The target is L-rhamnose mutarotase from Gammaproteobacteria: MQQHVLMIDLVDDETMIGEYVAWHASGAVPASVISSIRDSGITAMNIYRVANRLAMVIEVTDDFSFKSKAVSDREDPDVVAWEALMARFQRPLPCAEPGEKWVIGELIFNLTATS

The starting binder is an antibody Fv, numbered sequentially along each chain (H: heavy, L: light; target residues carry no prefix): VH: EVKLHQSGAELVNPGASVKISCKAPGYSQTPNVIEWVKQRPGHGLEWIGEIFLKSGKKNYNEKFKDKATFTADTSSNTAYMQLSSLTSDDSAVYYCAKFPYFYWGQGTTVTVSS VL: DIELTQSPSSMYASLGERVTITCKASQDIWEFVNWFQQKPGKSPKTLIYHSDYLADGVPSRFSGSGSGQDYSLIISSLEFEDMGIYYCLQQREVPLTFGGGTKLELK

Structure prediction before any mutation:
């Protein structure tokens, strides 16, 4: 079991932020998108917001691959549609590479590993 | 092929208004967002704006914000676009399409008499 | 607003020829590009969505590619029925914007 943190910004507009949050309310995310997330090996996902900045914390199986998820996502019309809608609210971090949406955080400290 | 169904052709006088309907299929696993597009004869495609059928949220192209008004009837899965204060420049084919794949309607021809 | 520059604006090509139409965005559009074909008197028909996903019922001689700001529609072997006007669309952000179109004519 591995954990990853990914970050992205929202457009810094109160209405846009509110709409993005509303799209993540219970039942608002399409069931096919939820199934795609679980089928990729993501066992937990939480998205946190501070102002216009998002942090997504995921727990994944040991055989999970971001590359494999990216390939399957592009072949899933429902995921493509969801990502197209979400992209309207999102702004890349300043450090993002061209085409990079969610940026993977670097683990710089693990309390458990120090014992 | 999935297609949206639009109301029929309109011939109208200058200064009048018309209301075009666009019925989407009843079943959808993706968000129901209807896009409106204008095409004058011999010209390219122009995005007029969009409406989210469920919430009624609207986004207008600034060029059309004083020309077009969007409404929706969620119970019938139907979007509407009203064009007001019609002039000859409004004579065009108007399309609806479903975001994001753009399943297109058949188009509605509006002709403003001279 | 994101501007799409579509090239060429028109072209002549022979049956069986490989045709490439390009669409350049004024900023990164995260592959949120659709390609459409429009024949005279008809509504547009979606060929490709999300840069490279072939729409149902579209012949496999059509393909799309690209990333960032640069995208292409490719017809591997031109057929008579491929004559028409081709458009790209970005839907990364509102206002949605179309390319200017490419008129494809047979020699």
């Amino acid at each position: 079991m591995q954990q990853h943190v990914l970050m992205i910004d929202l457009v810094d507009d109160e209405t846009m932020i509110g709409e993005y949050v509303a799209w993540h309310a219970s039942g608002a995310v399409p069931a096919s998108v939820i199934s795609s997330i679980r089928d990729s090996g993501i066992t937990a996902m939480n998205i946190y917001r501070v102002a216009n900045r998002l942090a997504m914390v995921i727990e994944v199986t040991d055989d999970f691959s971001f590359k494999s998820k990216a390939v399957s996502d592009r072949e899933d019309p429902d995921v493509v549609a969801w990502e197209a809608l979400m992209a309207r609210f999102q702004r890349p971090l300043p450090c993002a590479e061209p085409g990079e949406k969610w940026v993977i955080g670097e683990l710089i400290f693990n309390l458990t590993a120090t014992s | 092929e999935v297609k949206l169904h639009q109301s029929g052709a309109e011939l109208v006088n200058p200064g009048a208004s018309v209301k075009i309907s666009c019925k989407a299929p009843g079943y959808s696993q993706t968000p129901n967002v209807i896009e409106w597009v204008k095409q004058r004869p011999g010209h390219g495609l122009e995005w007029i704006g969009e409406i989210f059928l469920k919430s009624g949220k609207k986004n207008y192209n600034e060029k059309f914000k004083d020309k077009a008004t969007f409404t929706a009837d969620t119970s019938s899965n139907t979007a509407y676009m009203q064009l007001s204060s019609l002039t000859s420049d409004d004579s065009a084919v108007y399309y609806c399409a479903k975001f994001p794949y753009f399943y297109w309607g058949q188009g509605t021809t509006v002709t403003v008499s001279s | 607003d994101i501007e799409l520059t579509q090239s060429p604006s028109s072209m002549y090509a022979s049956l069986g020829e490989r045709v490439t139409i390009t669409c350049k965005a004024s900023q990164d559009i995260w592959e949120f590009v659709n390609w459409f074909q429009q024949k005279p008197g008809k509504s547009p028909k979606t060929l490709i969505y999300h840069s490279d996903y072939l729409a149902d019922g579209v012949p496999s001689r059509f393909s799309g590619s690209g990333s960032g700001q640069d995208y292409s529609l490719i017809i591997s072997s031109l057929e008579f029925e491929d004559m028409g006007i081709y458009y790209c669309l970005q839907q990364r952000e509102v206002p949605l914007t179309f390319g200017g179109g490419t008129k494809l004519e047979l020699k």

All structures and binding outcomes here are computed predictions, not experimental measurements.

Checked in silico, H:N59I/H:Y101V/L:D28A/L:R92K looks like a major downgrade from the starting design. Originally, H:N59 grazes R88, while the other three residues hydrogen-bond to the target backbone: H:Y101 at P77, L:D28 at G99, and L:R92 at A87 and Q90. Valine and alanine side chains cannot make such bonds, but the variant has no reliable placement on the target, so the cause remains open.

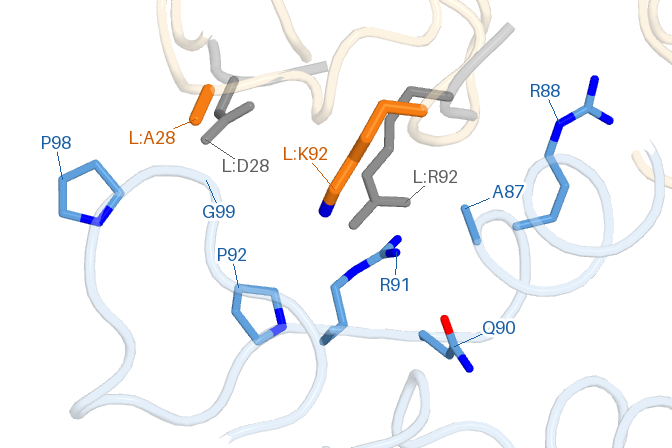
L:R92K and L:D28A near A87, Q90 and G99, with old side chains gray, new ones orange and target residues blue. Throughout, dashed lines are the polar contacts of just the one model drawn; only those that persist from model to model count as bonds in the text.

The L:W30Y variant is predicted to lose affinity. In CDR-L1, tryptophan spreads across A87, Q90, P92, G99 and K101, whereas tyrosine keeps only P92 and G99. The L:D28 hydrogen bond also disappears. With these neighbors, the smaller ring probably covers too little surface.

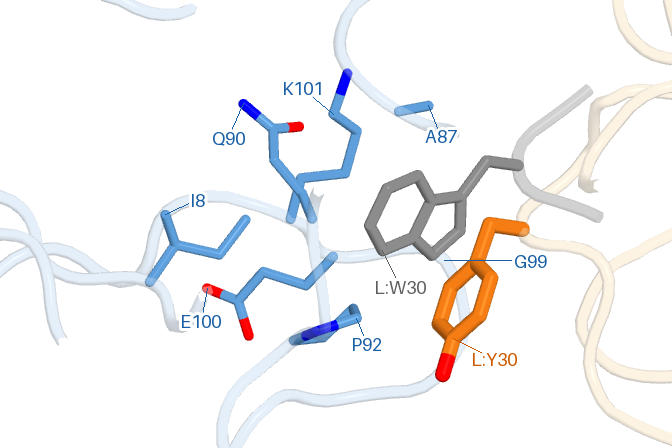
L:W30Y beside A87, Q90, P92, G99 and K101.

Incorporating H:N59D/H:Y101Q/L:W30D/L:Y53D is expected to reduce affinity sharply. H:D59 remains at the edge of R88, but the other changes remove aromatic rings: H:Y101 from P77 and A81, L:W30 from its broad patch, and L:Y53 from E75 and P77. Their polar replacements only brush the target, suggesting that the combined loss of packing goes uncompensated.

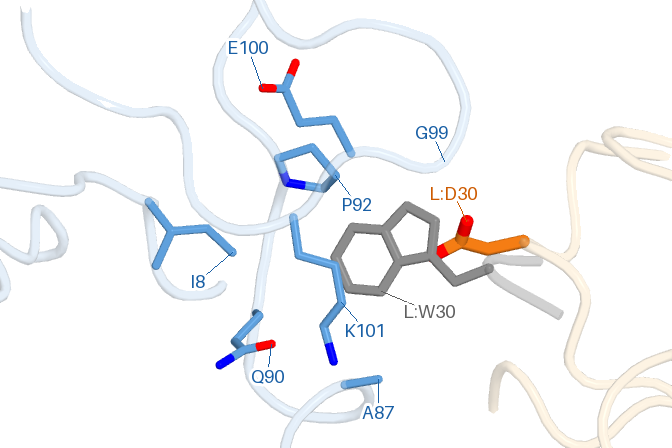
L:W30D with A87, P92, G99 and K101.

In the H:T30S variant, the modelled interaction is strengthened, and this becomes the running best. Threonine in CDR-H1 rests against A81; serine, one methyl group smaller, instead hydrogen-bonds to D78 through its backbone. H:F99 gains contact with A81 and H:P100 with V80. The loops may settle better against this helix, outweighing losses that include the salt bridge from H:E35 to R88.

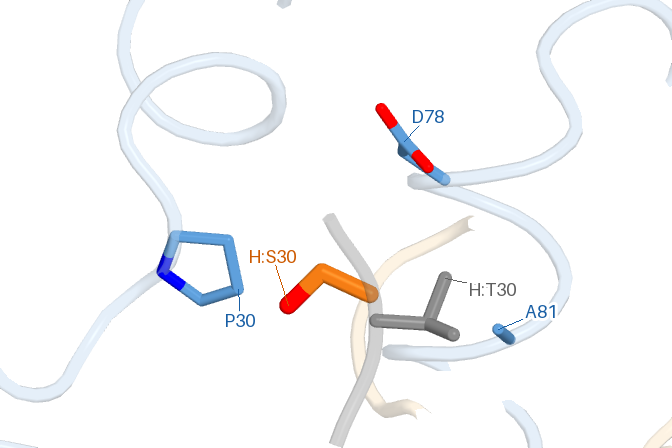
H:T30S near P30, D78 and A81.

Tested computationally on this new background, H:E50Q looks like a severe downgrade. The CDR-H2 glutamate forms a salt bridge with R88, and with glutamine the complex cannot be modelled with confidence. Because the two side chains are similar in size and shape, the negative charge is probably what matters.

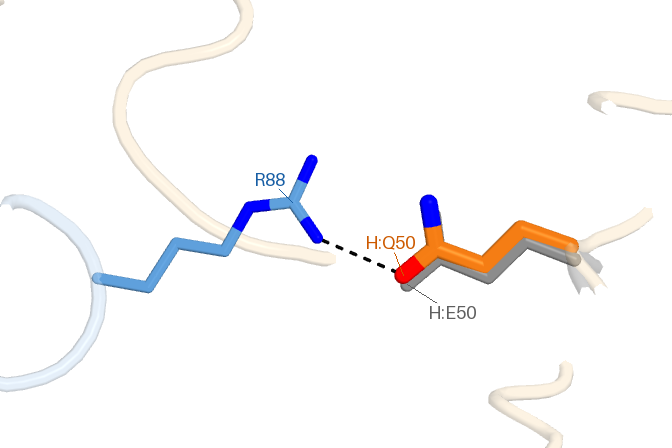
H:E50Q next to R88.

The L:W30Y/L:D52E/L:R92L/L:L96F variant loses much of its predicted affinity. L:Y30 keeps only R91 and P92 from the tryptophan's patch, and L:E52 fails to maintain the aspartate's salt bridge to R74. In CDR-L3, L:L92 trades backbone hydrogen bonds for packing against R91, while L:F96 lies against R88, which leucine scarcely reached. No single change can be assigned the loss.

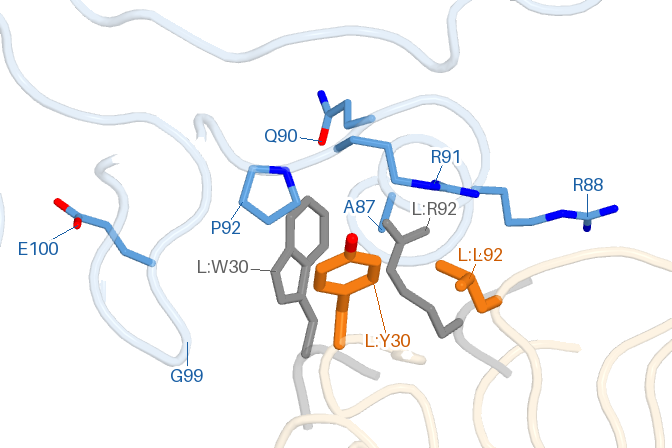
L:W30Y and L:R92L around A87, R91 and P92.

Introducing L:R92P is predicted to reduce affinity. The hydrogen bonds to the A87 and Q90 backbone give way to glancing contact with A87 and R88. Although H:E35 and L:Q91 gain bonds to R88, CDR-H3 loses packing on V80 and A81. Proline restricts backbone geometry and may force an unfavorable adjustment across the interface.

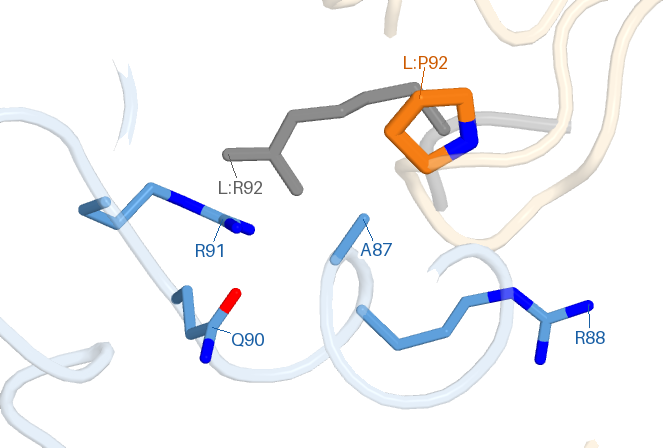
L:R92P beside A87, R88 and Q90.

In the H:N59R/H:F99Q/H:Y101T/L:F32Q variant, the computed interaction is greatly weakened. H:R59 reaches M16 but puts a positive charge close to R88. H:F99 gives up its packing on A81, A84 and L85, position H:101 loses P77 and V80, and L:Q32 retains only A87 from the phenylalanine's contacts. The binder shifts, plausibly through both charge repulsion and lost hydrophobic contact.

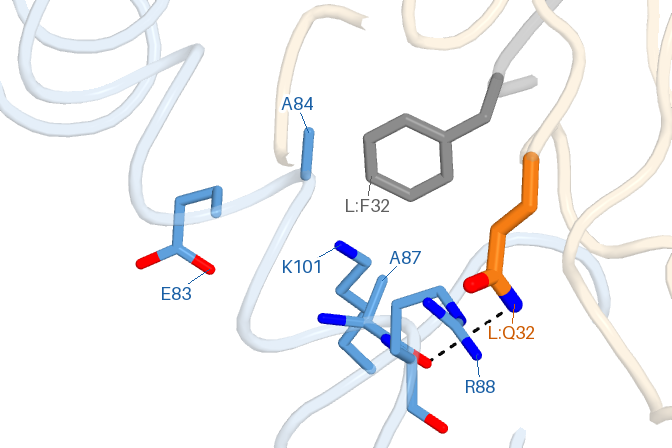
L:F32Q near E83, A84, A87 and K101.

In silico, H:Y101W looks like a large downgrade. Tyrosine in CDR-H3 sits against P77 and V80, but tryptophan finds no stable contact, and neighboring H:P100 also leaves V80. Being aromatic is apparently insufficient here; the larger ring may not fit where tyrosine does.

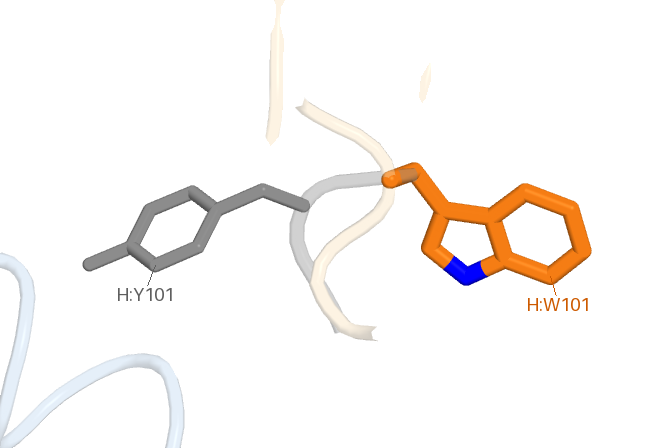
H:Y101W, with the old binder overlaid on the new pose and no target residue close enough to draw.

The L:R92L variant roughly keeps its predicted affinity and is not carried forward. Leucine gives up the hydrogen bonds to A87 and Q90 but packs against A87, while L:Y53 gains contact with R74. Those bonds thus seem replaceable, which suggests that proline's cost comes from its rigidity or poor packing.

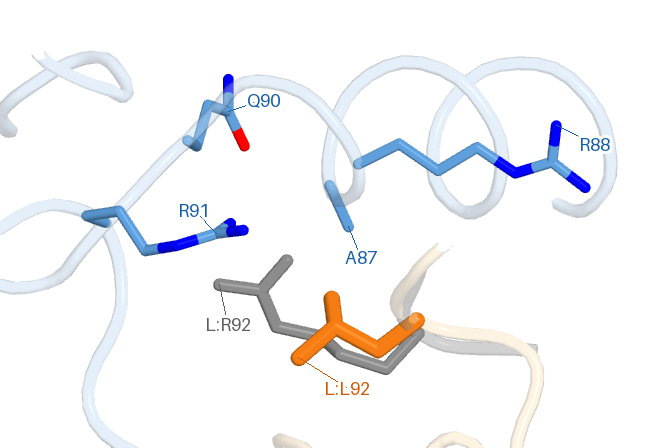
L:R92L with A87, R88, Q90 and R91.

Incorporating H:Q29R is expected to lower affinity. The CDR-H1 glutamine only skims D78, whereas arginine forms a salt bridge with it, and H:F99 exchanges contact with A81 for R88. These contacts do not readily explain the loss, though exposed salt bridges often repay little of the cost of shedding water.

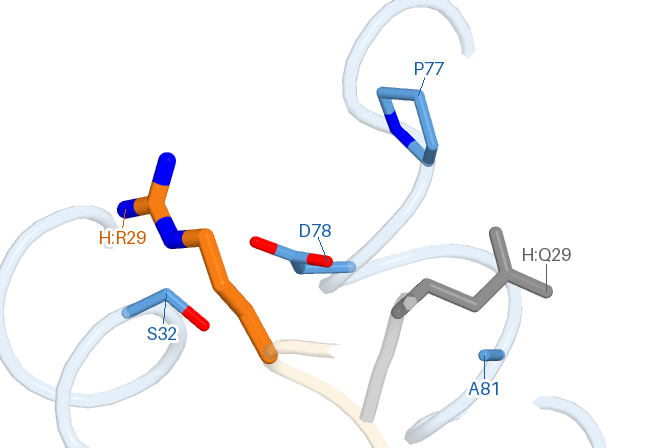
H:Q29R near P77, D78 and A81.

In the H:S30E/H:F99W/L:D28A/L:D52G variant, the predicted interaction is much weaker. H:E30 loses the backbone hydrogen bond to D78, and H:W99 keeps A84 and L85 but misses A81. L:A28, like the aspartate, merely grazes G99, and L:G52 cannot pair with R74. Added bulk at the two heavy-chain positions may be responsible, but neither change is isolated.

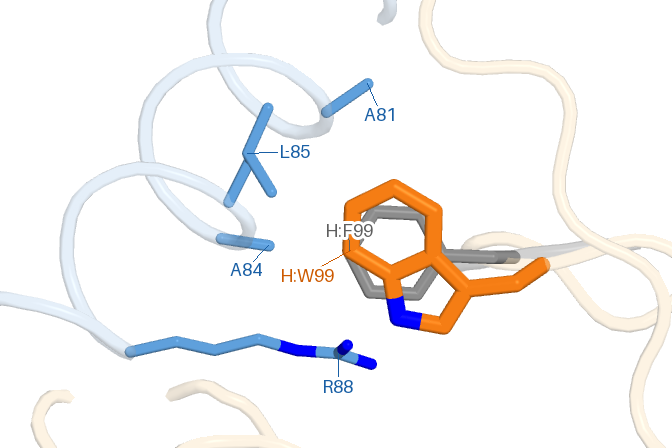
H:F99W against A81, A84, L85 and R88.

Checked by modelling, H:S30T/H:P31M/H:K57I/L:R92S looks like a steep downgrade. H:M31 extends proline's contact with L85 to A81 and W82, but H:T30 trades the D78 hydrogen bond for contact with W23. H:I57 replaces a salt bridge to E19 with packing on T15 and E19, and L:S92 loses the backbone bonds. The binder moves, and the lost polar contacts could mask any benefit from methionine.

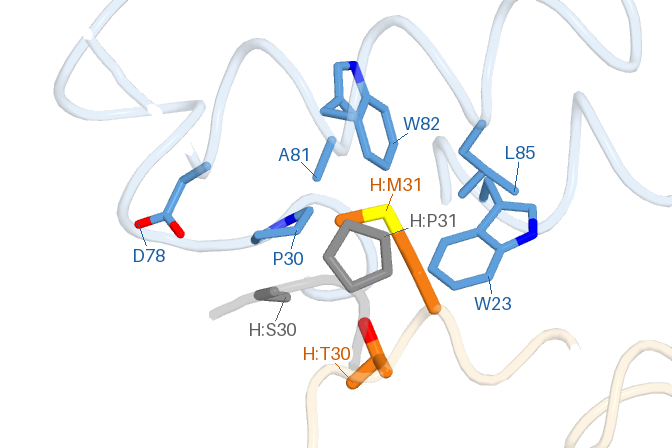
H:P31M and H:S30T among W23, D78, A81, W82 and L85.

The L:D52G variant is predicted to keep about the same affinity, leaving the running best unchanged. Removing this CDR-L2 side chain abolishes the salt bridge to R74, and L:Y53 packs against that arginine instead. The bridge appears dispensable, so its loss alone is unlikely to explain the earlier declines involving L:D52.

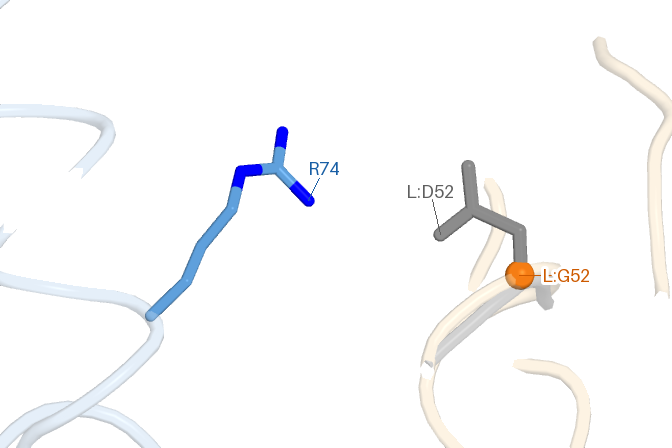
L:D52G beside R74.

Introducing H:P31V is expected to boost affinity, and it joins H:T30S in the running best. Proline packs only against L85, while valine reaches A81, W82 and L85, with no other contact changes. Its compact, branched side chain probably fills this hydrophobic patch more completely.

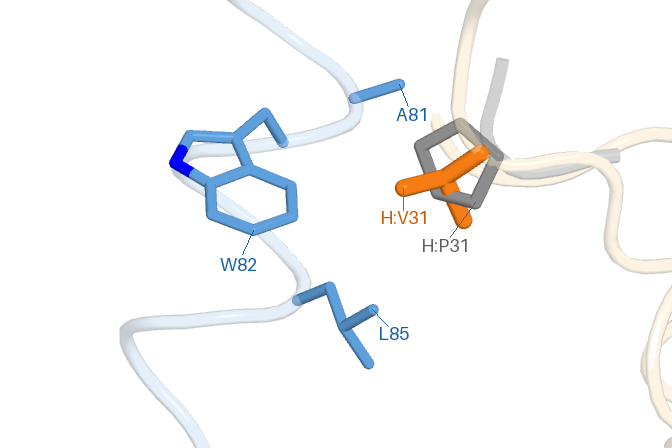
H:P31V against A81, W82 and L85.

In the L:W30Y/L:F32N/L:R92L/L:L96F variant, the modelled interaction is strengthened, and all four changes are kept. L:Y30 narrows the tryptophan's footprint to R91 and P92, and L:N32 gives up the phenylalanine's packing around A84 and A87. L:L92 exchanges backbone hydrogen bonds for contact with R91, and L:F96 packs on R88. Nearby, L:E93 gains a salt bridge to R91 and L:E31 bonds to the G99 backbone, while the L:D28 and L:D52 bonds disappear.

The light chain seems to reorganize around R91. Three of these changes also occur in the much weaker variant containing L:D52E, which lacks both L:F32N and H:P31V. Their value therefore appears to depend on context, and none can take the credit alone.

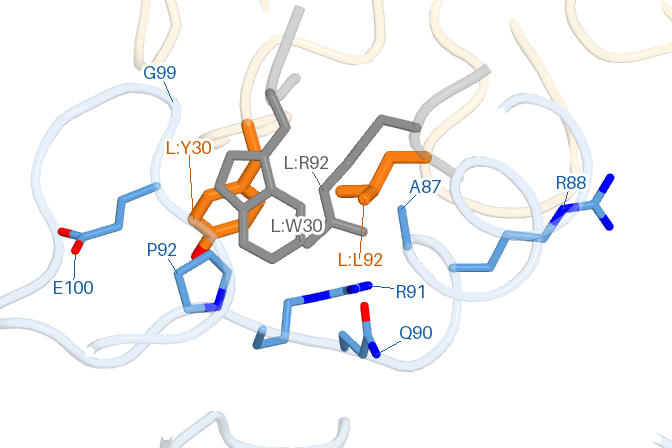
L:W30Y and L:R92L near R88, R91, P92 and G99.

The best design overall combines H:T30S/H:P31V with L:W30Y/L:F32N/L:R92L/L:L96F and is predicted to bind far better than the start, with a confidently modelled interface: VH: EVKLHQSGAELVNPGASVKISCKAPGYSQSVNVIEWVKQRPGHGLEWIGEIFLKSGKKNYNEKFKDKATFTADTSSNTAYMQLSSLTSDDSAVYYCAKFPYFYWGQGTTVTVSS VL: DIELTQSPSSMYASLGERVTITCKASQDIYENVNWFQQKPGKSPKTLIYHSDYLADGVPSRFSGSGSGQDYSLIISSLEFEDMGIYYCLQQLEVPFTFGGGTKLELK

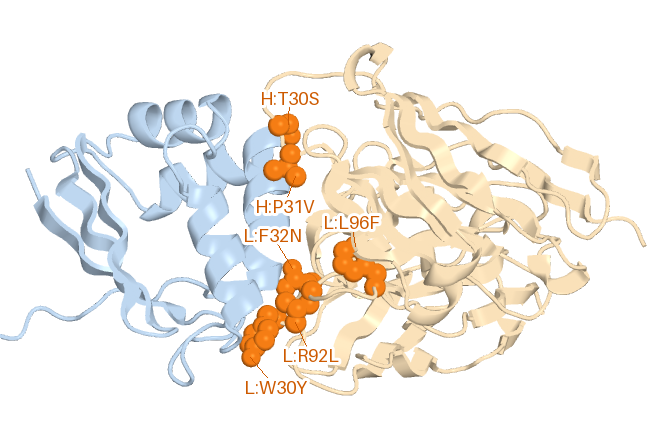
The final complex, with the target pale blue, the binder pale orange and side chains that differ from the start as orange spheres.

The predictions favor hydrophobic coverage of the helix running from V80 to L85, with valine at H:31, tyrosine at H:101, and the retained H:F52, H:F99 and H:P100. Beside D78, they prefer a small serine at H:30. They also favor negative charge facing R88, supplied by H:E50 and supported by H:E35, while H:K57 pairs with E19.

On the light chain, the preferred arrangement places L:Y30, L:L92 and L:E93 around R91 and L:F96 against R88, with asparagine at L:32. It is best treated as a set, since L:W30Y alone lowers predicted affinity and L:R92L alone is neutral. The L:D52 salt bridge appears optional. The predictions argue against neutralizing H:E50, enlarging H:Y101 to tryptophan, placing proline at L:92 or arginine at H:29, and replacing several interface rings with polar side chains at once.